Tuning a nanobody against a redoxin domain-containing protein

The starting design is a nanobody that rests against a redoxin domain-containing protein from Enterobacteriaceae, using its framework and all three binding loops (CDRs). The structures and binding effects described here are computed, and however plausible, none has been measured.

Target sequence: MPQVQTDVMGKRKKRDLNNASKKEKAMQIYSKDFLSYGKEYKITFGHQNFTLGRGKLAIGKKLPDTKGLMTPSLTAPYFIRGKRKLILTVPSIDTPVCESQIKELSGSVDEYYDITGREVYVVSVDTPYAQARFIKDNNINERINFISAFADDNFLYASGLCVLELNVFARSAIECDERDIVTNVYITKDITHIPLIAHM

Starting nanobody: QVQLVESGGGLVQPGGSLRLSCAASGSTFGIIDMGWYRQAPGEQRESVASMDRKLKAYYADSVKGRFTISRDNAKNTVALQMNSLKPEDTAVYYCHAKVSRDGINDHYWGQGTQVTVSS

Predicted complex (target, then binder):
């Protein structure tokens, strides 16, 4: 079953799955509907139709291999084993929706970390250099760990989050436990909409 | 760069205790998290305990109630008190620091200290 999203922002309007409008809930793809491996799915980008590729990401299974992913420092990312994780995929930081999503995350991530103990990652196909510039230019909260799939597309395809026609990630949220077992995946049916996340 | 120097490992019988210590030196501005990882042969390095700048502790489920982390922000030191040790705790233990500069995070590691729990 999809995990109930909650968004706890005490200093501004709170948004979570329990408080989300019916329209917001209808724009999500819950994990059991998404991850019937061996299937392709239709998604939209505004009014355009696109195809979400097949992949290996599934509730109860370990995260796909992260080899070839890179931090903005050009190092291999260190997904901290022994801690729960929230992994957000976005099409590109150069789009207004991704920028808005990440800036809002930046304002709430300290409280989220205090409540949940989850390490937070943002994954995109942007170059490490573009990510570094974005982080600096927008004073992005240091609690958010950026990861680039620019140099190697194994995770992009293995996850099943690739928008095939654009070769970018769909917009999603992946939750996993301390041993990197996936506990939930949320994908918006339209990639211009931000998935609702519990306690955020 | 950040240098991490740890000490306190050794051989101990099951049920025993050890205390690990670590000090960070060098360019220590920007340290946000300090903690301990461990790696058993053939396994991935994993977080054991960590402590943020606010001195909030986070523990792996397997060590909760047995291990206690402490941190001194002024001295850039972190310690791990390990009680009720089990053979499963046998590993090389690494001091860790997560450092943020301009929002970009890097990880630094000590040399590692062996902890062996064996009868």

Numbering runs sequentially along each chain, and residues belong to the nanobody unless assigned to the target. The loops gather around target Glu142 and Arg143, with CDR2 also reaching target Tyr113 and Asp114. In the framework, Tyr37 and Trp109 lie against target Tyr78, while Gln44, Glu46 and Ser47 meet target Arg81.

1. What follows from changing Leu55 to Gly in CDR2 and Ser100 to Arg in CDR3? Leu55 has no lasting target contact, while Ser100 lies against target Glu142 and hydrogen-bonds to it. Prediction: a large loss, with no reliable placement of the nanobody. Arginine may be too bulky, or glycine may loosen CDR2, but this round cannot separate the two.

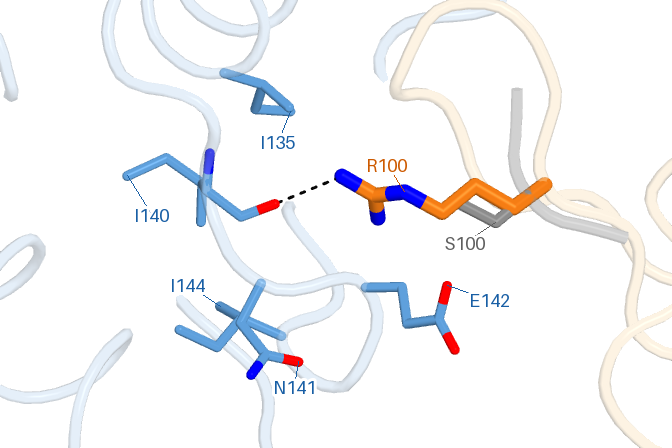
Ser100 to Arg near target Ile135, Asn141 and Glu142, with the old side chain gray, the new one orange and target residues blue. The close-ups each come from a single predicted structure, whose polar contacts are dashed; a bond that most other predictions lack is treated as absent in the text.

2. How does the design respond to Ile32 to Arg in CDR1 with Ile104 to Tyr in CDR3? Ile32 touches target Glu142, and Ile104 sits against target Pro72 and Ala132. Prediction: the modelled interaction gets much weaker. Arg32 forms a salt bridge with target Glu142 as Arg53 loses its own, and Tyr104 trades target Ala132 for Ser73. Competition between the arginines or a poorer hydrophobic fit could be responsible.

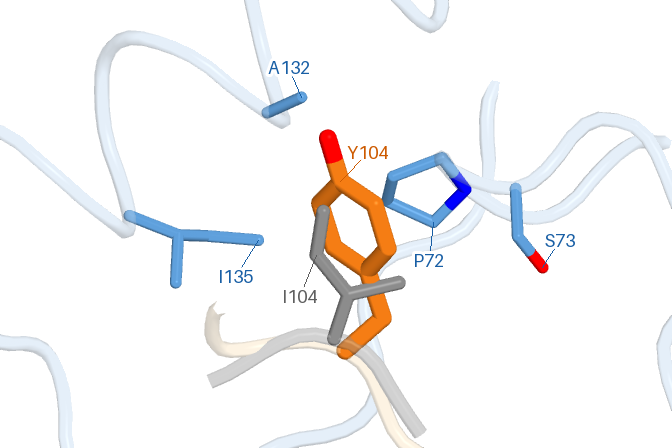
Ile104 to Tyr beside target Pro72, Ser73, Ala132 and Ile135.

3. What does Ile32 to Lys do alone, at the same contact with target Glu142? Prediction: computed affinity decreases. Lys32 touches that glutamate without a salt bridge, and Arg53 again loses its bridge, although Lys56 gains one with target Asp114. A positive charge here seems to disturb an existing pairing.

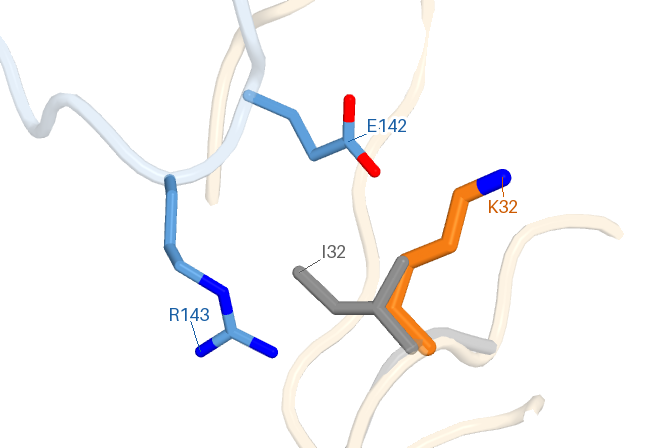
Ile32 to Lys beside target Glu142 and Arg143.

4. What about Asp106 to Arg, replacing a CDR3 residue that hydrogen-bonds to target Ser73? Prediction: the mutation is computed to be unfavorable. Arg106 only grazes the serine, Tyr37 loses target Tyr78, and CDR2 gains contacts with target Asp114. The longer, oppositely charged side chain may shift how the nanobody sits.

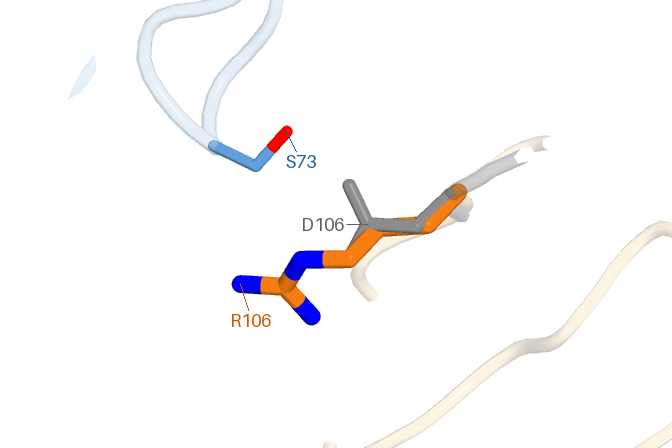
Asp106 to Arg next to target Ser73.

5. What is the effect of Ser50 to Phe in CDR2, where the serine hydrogen-bonds to target Lys83? Prediction: a large loss in modelled binding. The ring rests against the lysine but cannot replace that bond. Lys56 also loses its hydrogen bond to the backbone of target Asp114, and Tyr58 leaves target Gly117, suggesting that the bulk displaces CDR2.

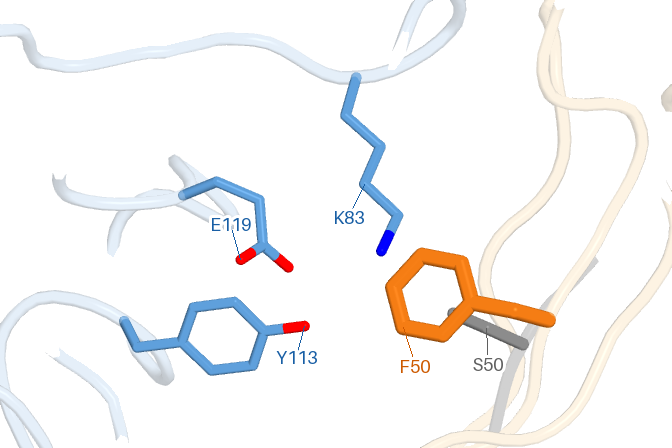
Ser50 to Phe among target Lys83, Tyr113 and Glu119.

6. What comes of Phe29 to Ser with Ile32 to Met, both in CDR1? Phe29 makes no consistent target contact, and Ile32 leans on target Glu142. Prediction: the modelled interaction gets stronger, and both mutations enter the parent sequence, the design on which new mutations are made. Met32 lies against target Glu142 and Arg143, while Ser29 has no steady partner. Flexible, uncharged methionine plausibly covers the carbon-rich stems of both target side chains, though Ser29 may contribute indirectly.

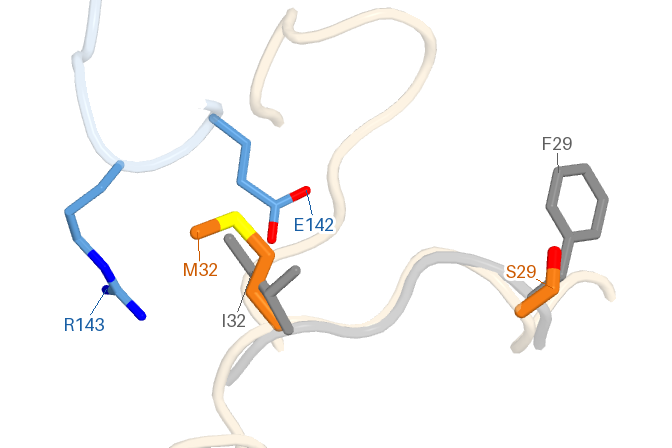
Ile32 to Met and Phe29 to Ser, with target Glu142 and Arg143.

7. How do Ser50 to Lys and Arg53 to Gln fare together in CDR2? Ser50 hydrogen-bonds to target Lys83, and Arg53 forms a salt bridge with target Glu142. Prediction: computed affinity decreases sharply against the new parent sequence, and no dependable binding arrangement emerges. Placing one lysine near another could cause repulsion, and glutamine removes a charge pair, so either may be to blame.

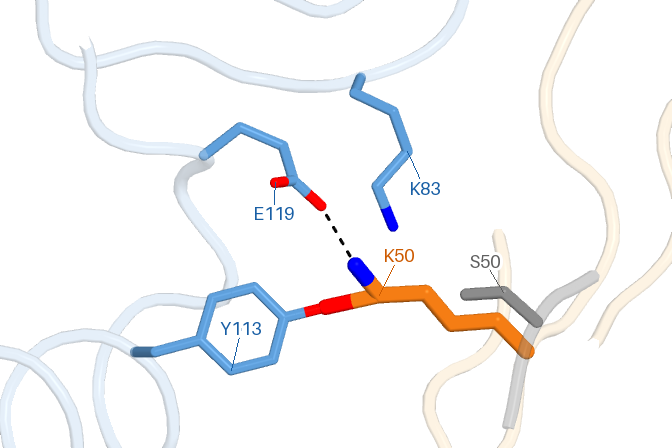
Ser50 to Lys among target Lys83, Tyr113 and Glu119.

8. What happens with Asn105 to Asp and Asp106 to Tyr in CDR3? Asn105 hydrogen-bonds to target Asn145 and the backbone of target Glu142, and Asp106 to target Ser73. Prediction: the pair is computed to be very unfavorable, leaving the nanobody's position uncertain. Asp105 may be repelled by target Glu142, or the tyrosine may fit poorly.

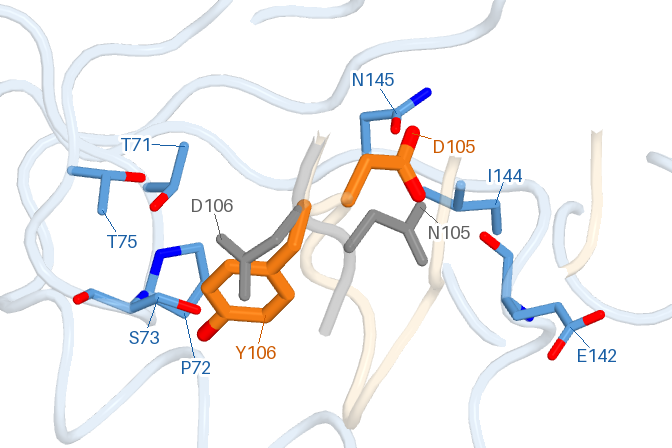
Asn105 to Asp and Asp106 to Tyr, laid onto the earlier design's pose near target Ser73, Glu142 and Asn145.

9. Where do Asp33 to Pro in CDR1 and Gly103 to Leu in CDR3 lead? Asp33 pairs with target Arg143 close to the like charge of target Glu119, and Gly103 brushes target Ile135, Glu142 and Ile144. Prediction: a large loss, with no trustworthy model of the complex. Proline gives up the salt bridge and restricts the backbone, while leucine adds bulk where space may be scarce. Either could account for the result.

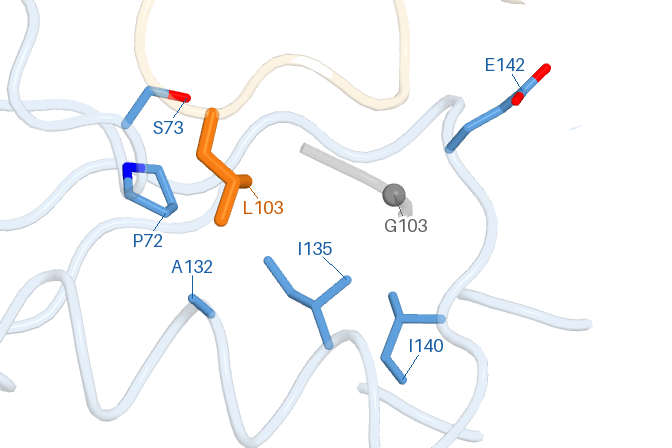
Gly103 to Leu, laid onto the earlier design's pose near target Ile135, Ile140 and Glu142.

10. What does Asn105 to Pro do, given the asparagine's hydrogen bonds to target Asn145 and the backbone of target Glu142? Prediction: computed affinity increases, and Pro105 joins the parent sequence. Proline only skims target Glu142, Ile144 and Asn145, and Asp106 loses its bond to target Ser73. The contacts do not explain the gain, but proline may hold CDR3 in a suitable shape.

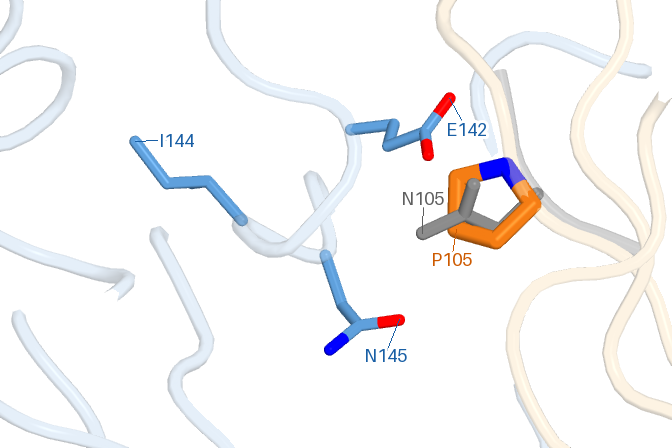
Asn105 to Pro beside target Glu142, Ile144 and Asn145.

11. How does the parent sequence respond to Arg53 to Tyr with Pro105 to Leu? Arg53 pairs with target Glu142, and Pro105 lightly touches target Glu142, Ile144 and Asn145. Prediction: the modelled interaction gets far weaker, and the nanobody cannot be placed with confidence. Losing the salt bridge, the proline's rigidity or both is a plausible cause.

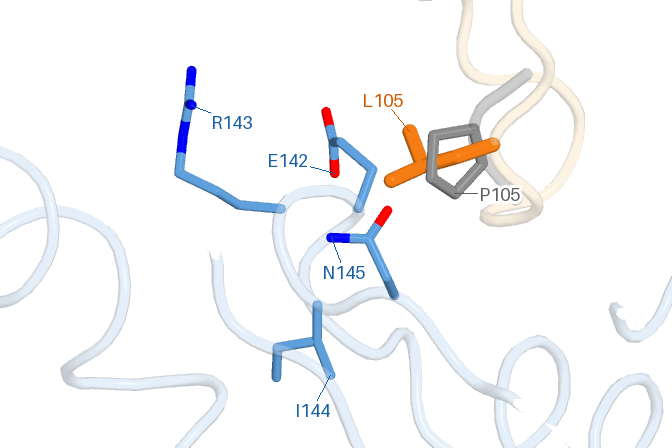
Pro105 to Leu beside target Glu142, Arg143, Ile144 and Asn145.

12. What follows from Met32 to Gln, where methionine covers target Glu142 and Arg143? Prediction: a large loss in expected affinity. Gln32 touches and hydrogen-bonds to target Glu142 but no longer lies against target Arg143, and Lys54 loses a salt bridge with target Asp114. Since the two side chains are similar in length, methionine's nonpolar character probably matters.

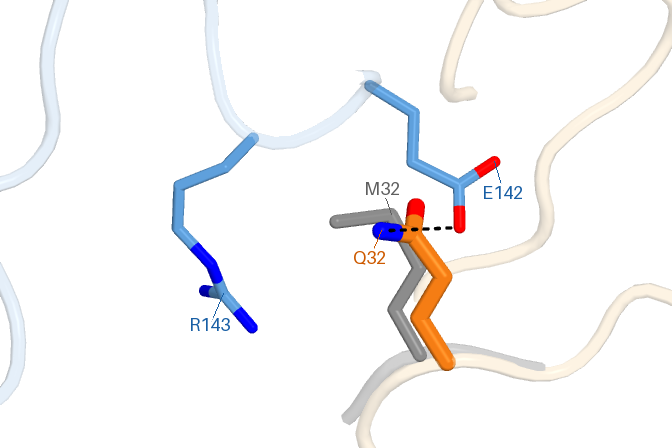
Met32 to Gln beside target Glu142 and Arg143.

13. What is the effect of Ser100 to Lys, replacing the hydroxyl that hydrogen-bonds to target Glu142? Prediction: computed affinity decreases steeply. Lys100 keeps contact with the glutamate and forms a salt bridge, so the contacts alone do not account for the loss. A short hydrogen-bonding side chain may fit here better than a long charged one.

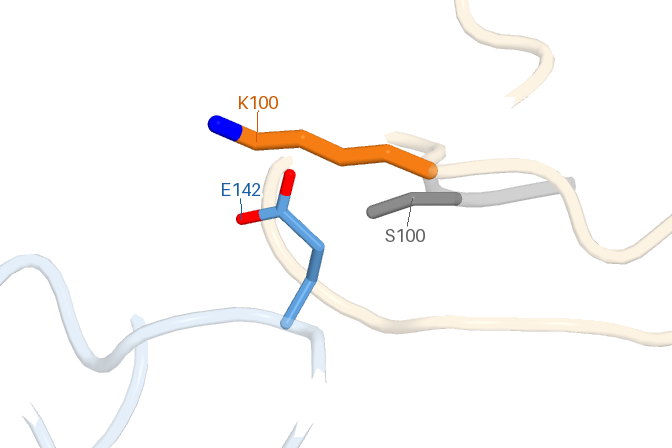
Ser100 to Lys next to target Glu142.

14. How does Ser100 to Tyr fare at the same hydrogen bond with target Glu142? Prediction: the mutation is computed to be strongly unfavorable, and no convincing bound arrangement appears. Tyrosine carries its hydroxyl much farther from the backbone. Together with the arginine and lysine rounds, this suggests a size limit.

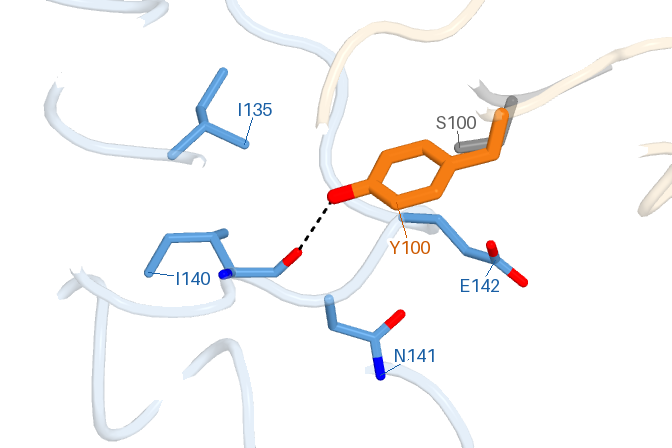
Ser100 to Tyr near target Ile135, Ile140, Asn141 and Glu142.

15. What happens with Asp33 to His, where the aspartate pairs with target Arg143 and sits near target Glu119? Prediction: a large loss, with the binding geometry unresolved. As the round with proline also suggests, the salt bridge is probably worth more than relief from the nearby negative charge.

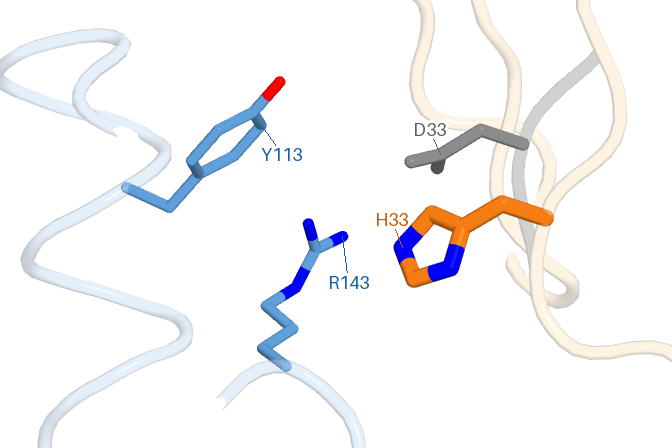
Asp33 to His near target Tyr113 and Arg143.

The best design carries Phe29 to Ser, Ile32 to Met and Asn105 to Pro. It shows a large predicted gain over the start, and its interface is modelled with confidence.

Final nanobody: QVQLVESGGGLVQPGGSLRLSCAASGSTSGIMDMGWYRQAPGEQRESVASMDRKLKAYYADSVKGRFTISRDNAKNTVALQMNSLKPEDTAVYYCHAKVSRDGIPDHYWGQGTQVTVSS

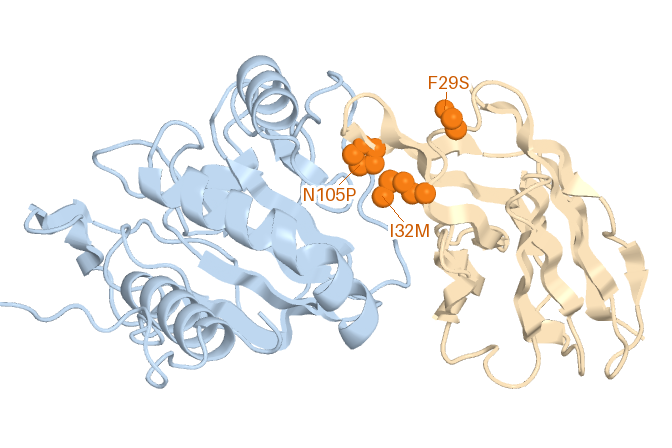
The final complex, with the target pale blue, the nanobody pale orange and the side chains of Ser29, Met32 and Pro105 as orange spheres.

The predictions favor a close fit around target Glu142 and Arg143: a flexible nonpolar side chain at nanobody position 32, an acid at 33 and a small hydrogen-bond donor at 100. They also favor a small polar residue at 50, facing target Lys83, and proline at 105, perhaps for loop shape. Arg53, Gly103 and Ile104 seem worth keeping, though each is changed only alongside another mutation. The framework contacts with target Tyr78 and Arg81 and the salt bridge from Lys98 to target Glu119 also form part of the final interface, but go untested.

The predictions disfavor bulk at 50 or 100, a positive or polar side chain at 32, removal of the acid at 33, and arginine at 106. Extra positive charge beside target Glu142 brings a predicted loss each time, even when a new salt bridge forms.